# A nanobody interface with a DUF6894 domain-containing protein

## The starting interface

The starting design was a 126-residue nanobody (VHH) modelled against a DUF6894 domain-containing protein from the Rhizobium/Agrobacterium group. All structures and changes in binding described here came from computation, not experiment.

Target sequence: MPKFYFQLLDRDGVGATETGYEFETIEAAKAEARRVLAEMAAEGLPAAPLNMLSVELFDESRRPLAEIRLILEEIAK

Starting design: QVQLVESGGGLVQAGDSLRLSCAASGRTGFMLMNGWFRQALGKEREFVAVIILIGGRIYYTDSVKGRFTISRDNAKNTVYLQMNSLKPEDTAVYYCARAYFDDSDYYYTAEEYDYWGQGTQVTVSS

Structure prediction before any mutation:
């Protein structure tokens, strides 16, 4: 099964996997990235200055494949 | 900056249950590994359980499988260890630990963890 590496970004820093995780497909790895992003948001929504949480996926050669971002905007009315 | 605080320890009888909590305070960021270790009097600190964020993987040391359950409440930034069917050999100081980085091949190694709590005593009498 192909291996993927994950990099997480929030306002407090960057967390990255040193070990590759096996998934049957890139779509399965993206689904896991979305689940991880949801867990990050449950612990704390994006905050200034970035107003963003992200999970980035990499292939076995450490090449970036996709980045999934959660962006919070407050629109005054 | 990060502070981990365990609670829920105590003196119980064999067969009883306890639930340990590990609350994190401060701006911690996300921790890829969240685990429990224990140290009995006169012994080395040993791995008990871990929950790994990626894949939601959970591992236990063999002696606690089927009796202990690790879980996480993201909204409270708290990790739990539910300990059922406690035995006298479970008597130890229990420590929670967290790591910013994972090395899922070495989840049982204390050196892989960046932050540690002060410990909570669990004593199981016959």
């Amino acid at each position: 099964m192909p291996k993927f590496y994950f990099q997480l970004l929030d306002r407090d820093g960057v967390g990255a996997t040193e070990t590759g995780y096996e998934f049957e497909t890139i779509e399965a790895a993206k689904a896991e990235a979305r689940r991880v992003l949801a867990e990050m948001a449950a612990e704390g929504l994006p905050a200034a200055p970035l107003n963003m949480l992200s999970v980035e996926l990499f292939d076995e050669s450490r090449r970036p494949l996709a980045e999934i971002r959660l962006i919070l905007e407050e629109i005054a009315k | 900056q990060v502070q981990l605080v365990e609670s829920g320890g105590g003196l119980v009888q064999a067969g009883d249950s306890l639930r340990l909590s590990c609350a994190a305070s401060g701006r911690t960021g996300f921790m890829l590994m969240n685990g429990w270790f224990r140290q009995a009097l006169g012994k080395e600190r040993e791995f008990v359980a871990v929950i790994i964020l990626i894949g939601g993987r959970i591992y236990y040391t063999d002696s606690v499988k089927g009796r202990f359950t690790i879980s996480r409440d993201n909204a409270k930034n708290t990790v739990y260890l539910q300990m059922n069917s406690l035995k006298p050999e479970d008597t130890a100081v229990y420590y929670c630990a967290r790591a910013y980085f994972d090395d899922s091949d070495y989840y049982y190694t204390a050196e892989e963890y960046d932050y540690w709590g002060q410990g909570t005593q669990v004593t199981v009498s016959s």

Numbering runs sequentially along each chain and follows no antibody scheme. In CDR1, Phe30 and Leu32 rested on target Leu8, Asp10, Ala16 and Met40. In CDR2, Leu53 lay against the helix carrying target Val36 and Glu39, while Ile54 packed on target Phe6, Thr17, Tyr21 and Val36. CDR3 ran alongside target Ala16 to Tyr21, and framework Arg72 formed a salt bridge with target Glu43.

Each variant was compared with the working design, the best obtained up to that point. Mutations always refer to the binder.

## The target's strands and helix

With F30L+F101I, predicted affinity went up. Leu30 kept the contacts of Phe30 with target Met40 and, through a backbone hydrogen bond, Asp10, while its packing shifted from Asp10 to Leu8. Ile101 packed on target Glu18 instead of Ala16, which gained a backbone-to-backbone hydrogen bond with binder Tyr100. Smaller hydrophobic side chains may have let the loops settle closer, although neither mutation was tested alone. The variant became the working design.

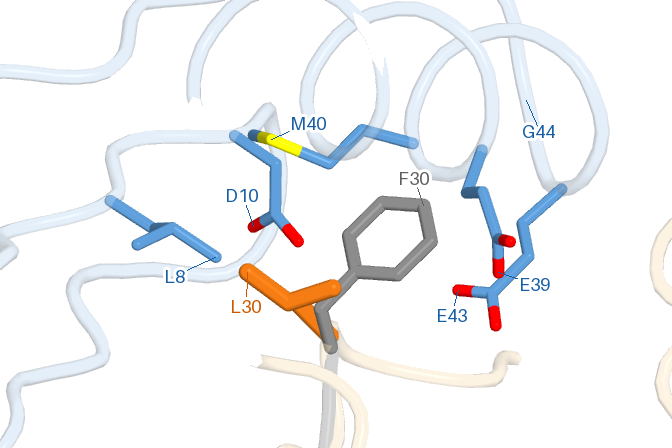
F30L near target Leu8, Asp10 and Met40, with the old side chain gray, the new one orange and target residues blue. Each close-up shows one of several predicted models, with close polar atoms joined by dashes; the text goes by what most predictions agree on, which may be fewer bonds.

L53H, placed in the working design, seemed highly unfavorable to predicted binding. His53 hydrogen-bonded to target Glu39 but lost the leucine's packing on Val36 and Glu39 and its backbone hydrogen bond to Arg35. The bond between binder Tyr100 and target Ala16 also disappeared. A rigid, polar ring probably fitted this helix surface poorly, and Leu53 stayed.

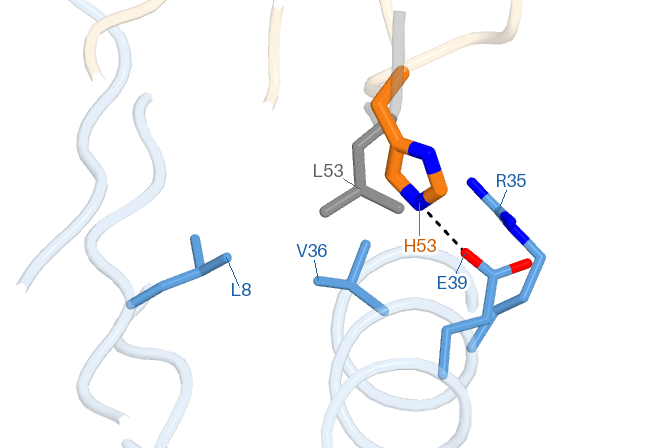
L53H with target Arg35, Val36 and Glu39.

After Y100T, the modelled interface was plausibly more stable, and the mutation was kept. Thr100 made the same backbone pairing with target Ala16 as the tyrosine, while binder Leu30 lost its Asp10 hydrogen bond and Met40 packing. Threonine's preference for extended backbones may have helped, but the contacts did not explain the gain.

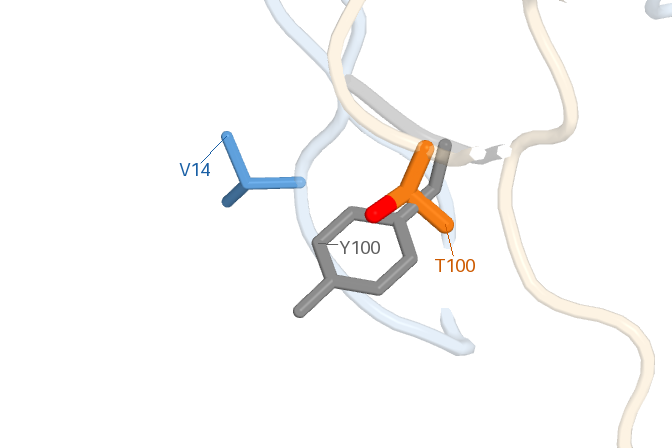
Y100T beside target Val14.

Carrying L30G+I101T, the nanobody was predicted to bind far more weakly, so both mutations were discarded. Leu30 had by then settled against target Leu8, Leu9, Asp10, Val14 and Gly15, whereas glycine only grazed Leu8 and Asp10. Thr101 still packed on target Glu18. The vacated hydrophobic patch was the likelier cause, though the pair was not separated.

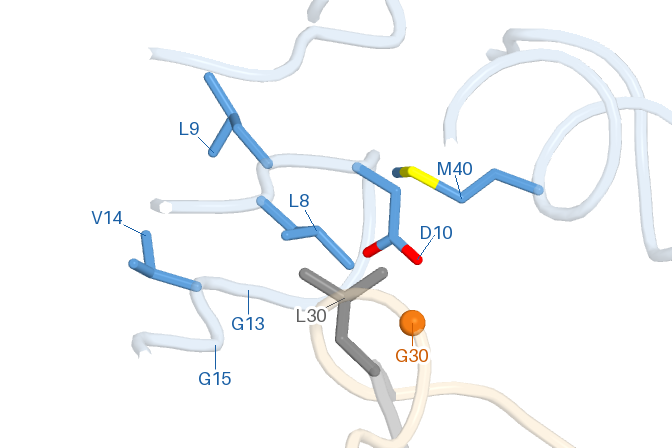
L30G with target Leu8, Leu9, Asp10, Val14 and Gly15.

For G55D+D102T, predicted affinity fell steeply, and the pair was rejected. No reliable binding pose emerged. Previously, the Gly55 backbone had hydrogen-bonded to target Glu32, and Asp102 had paired with the backbone of target Ala16, Glu18 and Thr19, packed on Thr17 and hydrogen-bonded to Tyr21. Placing an acid beside Glu32, disturbing that network, or both could have been responsible.

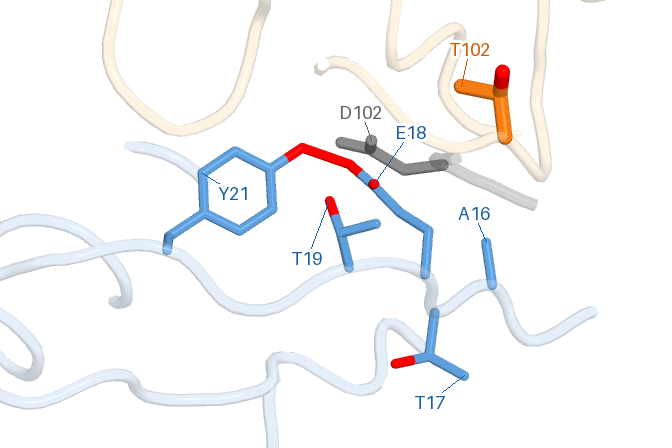
D102T with target Ala16 through Thr19 and Tyr21.

L53R+D103N appeared favorable to computed binding and entered the working design. Arg53 preserved the backbone hydrogen bond to target Arg35 and the packing on Val36, and added salt bridges to Glu39 and Glu43. Asn103 only brushed target Glu18, on which the aspartate had packed, while binder Arg27 gained hydrogen bonds to the backbone of target Gly44 and Leu45. Both mutations plausibly suited the acidic surface, with arginine supplying the aliphatic stem that histidine lacked.

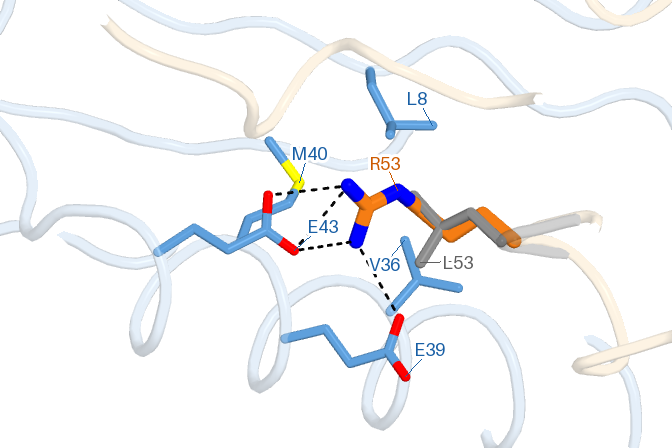
L53R with target Val36, Glu39 and Glu43.

## CDR3 beside target Thr19

The modelled interface after N103T+S104G was about as stable as before, and neither mutation was retained. Position 103 remained marginal. Gly104 lost the serine's hydrogen bonds to target Thr19 and Tyr21, and binder Asp102 lost its backbone pairing with Thr19. These bonds were apparently dispensable here, or offset by new packing of binder Leu32 on target Thr17.

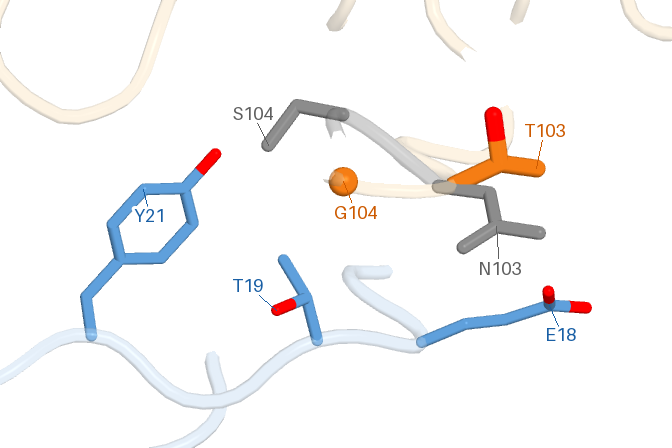
N103T+S104G with target Glu18, Thr19 and Tyr21.

With D105N, the nanobody was expected to bind no differently from the working design. The backbone hydrogen bond from position 105 to target Thr19 gave way to a glancing contact, suggesting that neither this bond nor the charge mattered much. Asp105 was left in place.

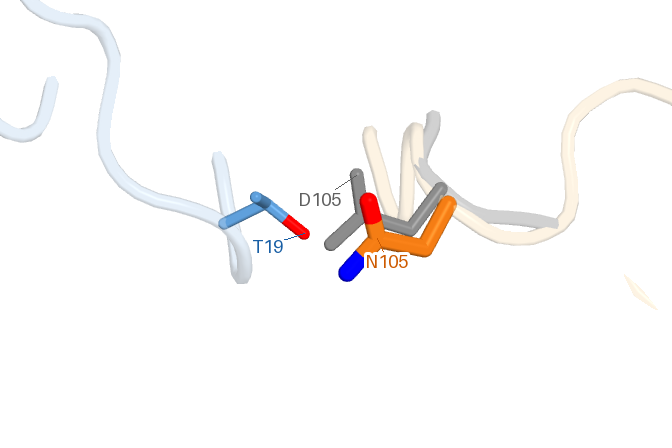
D105N beside target Thr19.

## CDR1 and the target's loops

G29K+L32I lowered predicted affinity and was not adopted. Lys29 kept the glycine's backbone hydrogen bond to target Glu43 and added packing on target Asp10, Met40, Gly44 and Leu53. Ile32 added target Ala16 to the existing Leu8 and Gly15 contacts. However, binder Arg27 lost its salt bridge to target Asp10 and its hydrogen bond to Gly44. The added packing may have come at the cost of distorting CDR1.

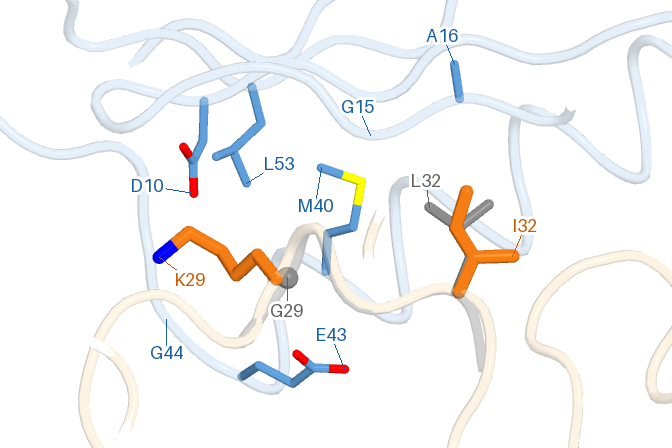
G29K+L32I with target Asp10, Gly15, Ala16, Met40, Glu43 and Gly44.

R27A+D105Y seemed inconsequential for predicted binding and was set aside. Ala27 retained only packing on target Asp12, giving up the Asp10 salt bridge and the hydrogen bonds to Gly44 and Leu45. Tyr105 scarcely reached target Thr19. Relief of repulsion from target Arg11 may have compensated, or the contacts of Arg27 may simply have contributed little.

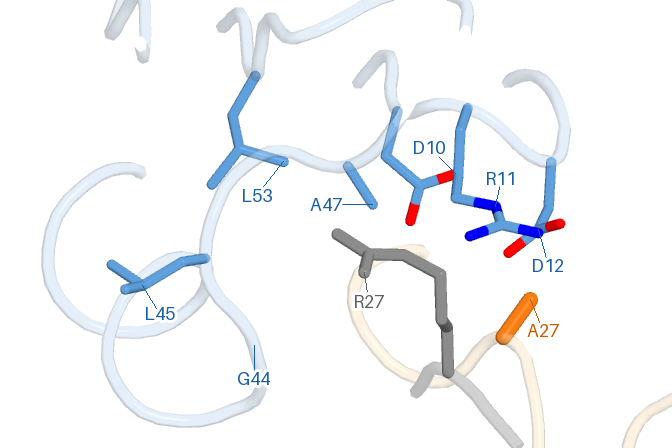
R27A with target Asp10, Arg11, Asp12, Gly44 and Leu45.

## CDR2 and CDR3 around target Tyr21

Following R57L, the computed interface was plausibly just as stable. Arg57 had packed on target Tyr21, whereas leucine made only slight contact, so this packing appeared to be peripheral. The working design kept arginine.

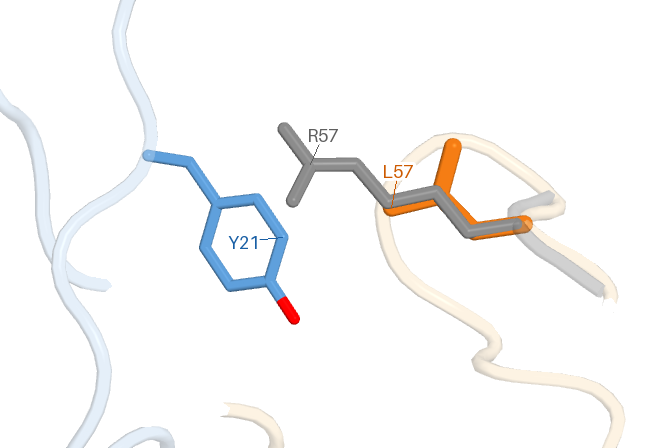
R57L beside target Tyr21.

Bearing I54K+R57A, the nanobody was predicted to be a far weaker binder, and the variant was dropped. It could not be placed on the target with confidence. Ile54 had packed on target Phe6 and Tyr21, and Arg57 on Tyr21. Since position 57 had tolerated leucine, a charge forced against the aromatic patch was the likelier problem, although alanine was not tested alone.

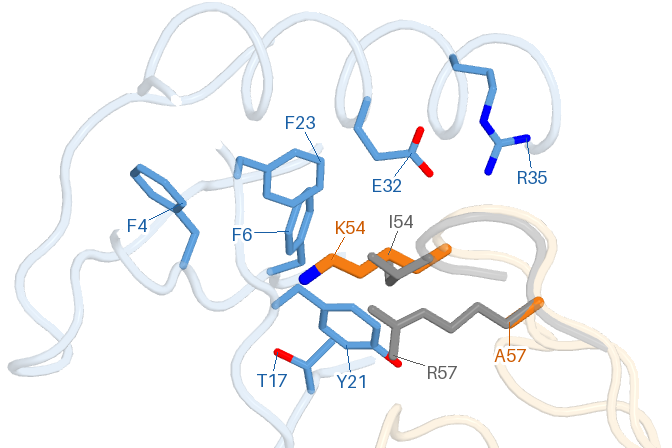
I54K+R57A laid onto the earlier design's pose, with target Phe6, Thr17 and Tyr21.

Predicted affinity went sharply down with G55K+D102H, which was also discarded. Lys55 kept the backbone hydrogen bond to target Glu32 and reached Glu22 and Phe23. His102, however, lost the aspartate's entire hydrogen-bond network and only skimmed target Glu18 and Thr19. The new lysine contacts seemingly could not make up for that loss.

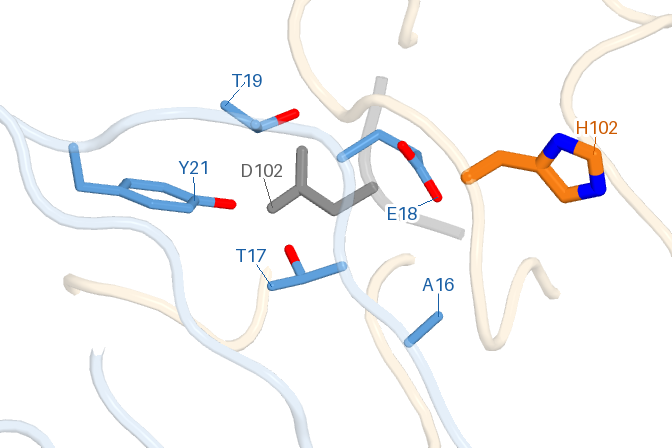
D102H with target Ala16 through Thr19 and Tyr21.

D102E alone appeared unfavorable to modelled binding, and aspartate stayed. Glu102 preserved the charge and most contacts, but its backbone no longer paired with target Thr19, and binder Ser104 lost its hydrogen bond to target Tyr21. The same bonds had been lost without penalty in N103T+S104G, so the fit of the longer side chain may have mattered more.

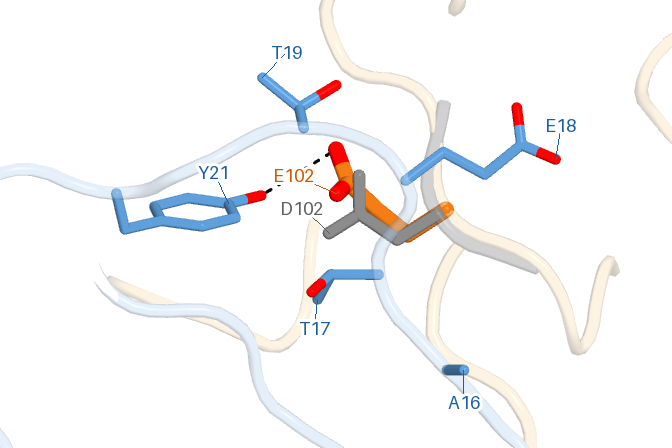
D102E with target Thr17, Glu18, Thr19 and Tyr21.

The predicted interface after T100Y+I101Y was plausibly less stable, and the pair was rejected. Tyr100 lacked the threonine's backbone pairing with target Ala16, and Tyr101 packed on Ala16 instead of Glu18. This echoed the starting design, suggesting that two adjacent aromatic rings hindered the approach of CDR3 to the strand.

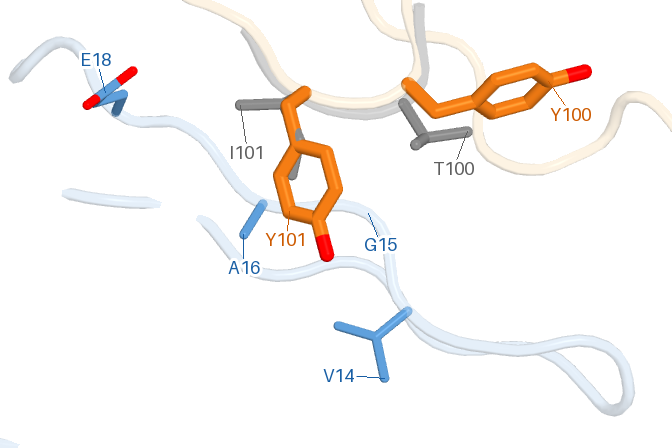
T100Y+I101Y with target Val14, Gly15, Ala16 and Glu18.

Carrying D102S, the nanobody was probably a weaker binder by prediction, so aspartate was again retained. Ser102 still hydrogen-bonded to target Tyr21 but no longer packed on it, and the same two bonds disappeared as with glutamate. With both a longer and a shorter replacement faring worse, the site appeared to prefer aspartate's particular size and geometry.

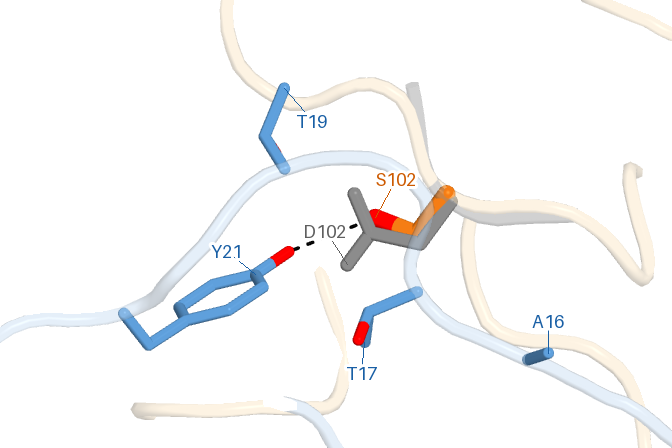
D102S with target Ala16, Thr17, Thr19 and Tyr21.

## CDR1 and CDR2 over the hydrophobic patches

For L30I+R57P, computed affinity dropped substantially, and neither mutation was kept. Ile30 still packed on target Leu8, Leu9 and Asp10, exchanging Gly13 and Val14 for Gly15 and Met40. Pro57 made no persistent contact. Because leucine had given up most of the Tyr21 contact without penalty, backbone strain from proline or a poorer isoleucine fit seemed more likely causes.

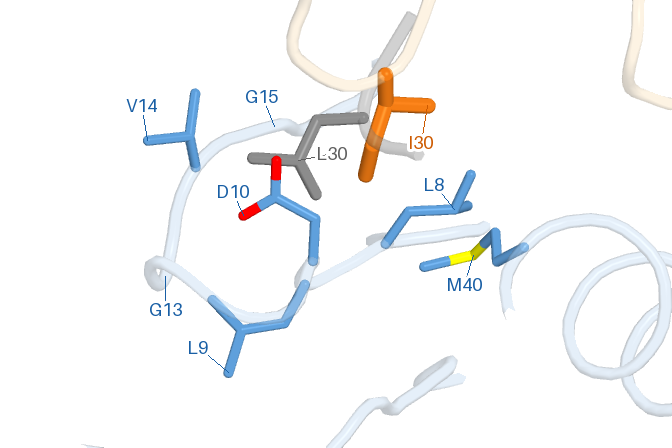
L30I with target Leu8, Leu9, Asp10, Val14 and Met40.

T28N+I54P seemed strongly unfavorable to predicted binding and was not carried forward. Asn28 lost the threonine's hydrogen bond to target Glu43, and binder Arg27 detached from target Gly44 and Leu45, although R27A+D105Y had tolerated these losses. Pro54 still packed on target Phe6 and Tyr21. The contacts therefore explained little, and proline may have distorted CDR2.

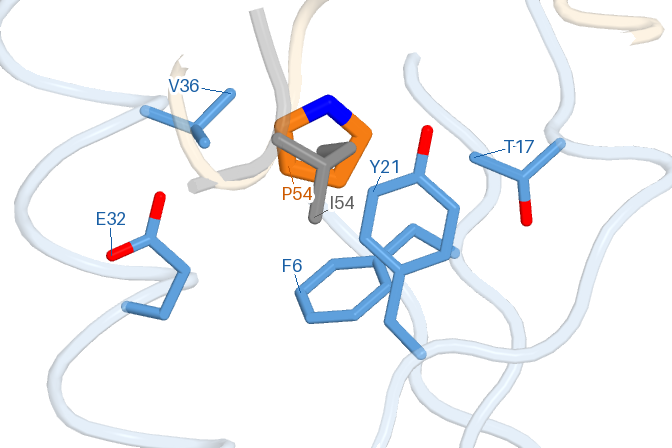
I54P with target Phe6, Tyr21 and Val36.

## The complete interface

The best design overall combined F30L, L53R, Y100T, F101I and D103N. Its interface was modelled with confidence, and its predicted binding was far better than that of the starting design.

Final design: QVQLVESGGGLVQAGDSLRLSCAASGRTGLMLMNGWFRQALGKEREFVAVIIRIGGRIYYTDSVKGRFTISRDNAKNTVYLQMNSLKPEDTAVYYCARATIDNSDYYYTAEEYDYWGQGTQVTVSS

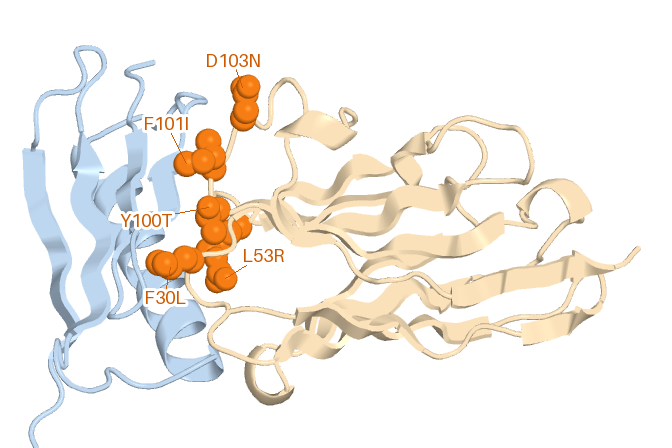
The final complex, with the target pale blue, the binder pale orange and side chains that differ from the start shown as orange spheres.

The predictions favored a CDR3 whose backbone paired with target Ala16 to Thr19, with compact, branched residues at binder positions 100 and 101 and aspartate at 102 against target Tyr21. They also favored aliphatic side chains on two hydrophobic patches: Leu30 beside target Leu8 and Val14, and Ile54 on target Phe6 and Tyr21. At the acidic helix, the preferred design had Arg53, long enough to pack on target Val36 while reaching Glu39 and Glu43. Binder positions 27, 57 and 103 to 105 tolerated some substitution.

The clearest changes to avoid, because they weakened predicted binding on their own, were histidine at 53 and glutamate or serine at 102. Paired mutations also argued, less directly, against glycine or isoleucine at 30, lysine at 54, proline at 54 or 57, replacement of Gly29 or Gly55, and adjacent aromatic residues at 100 and 101.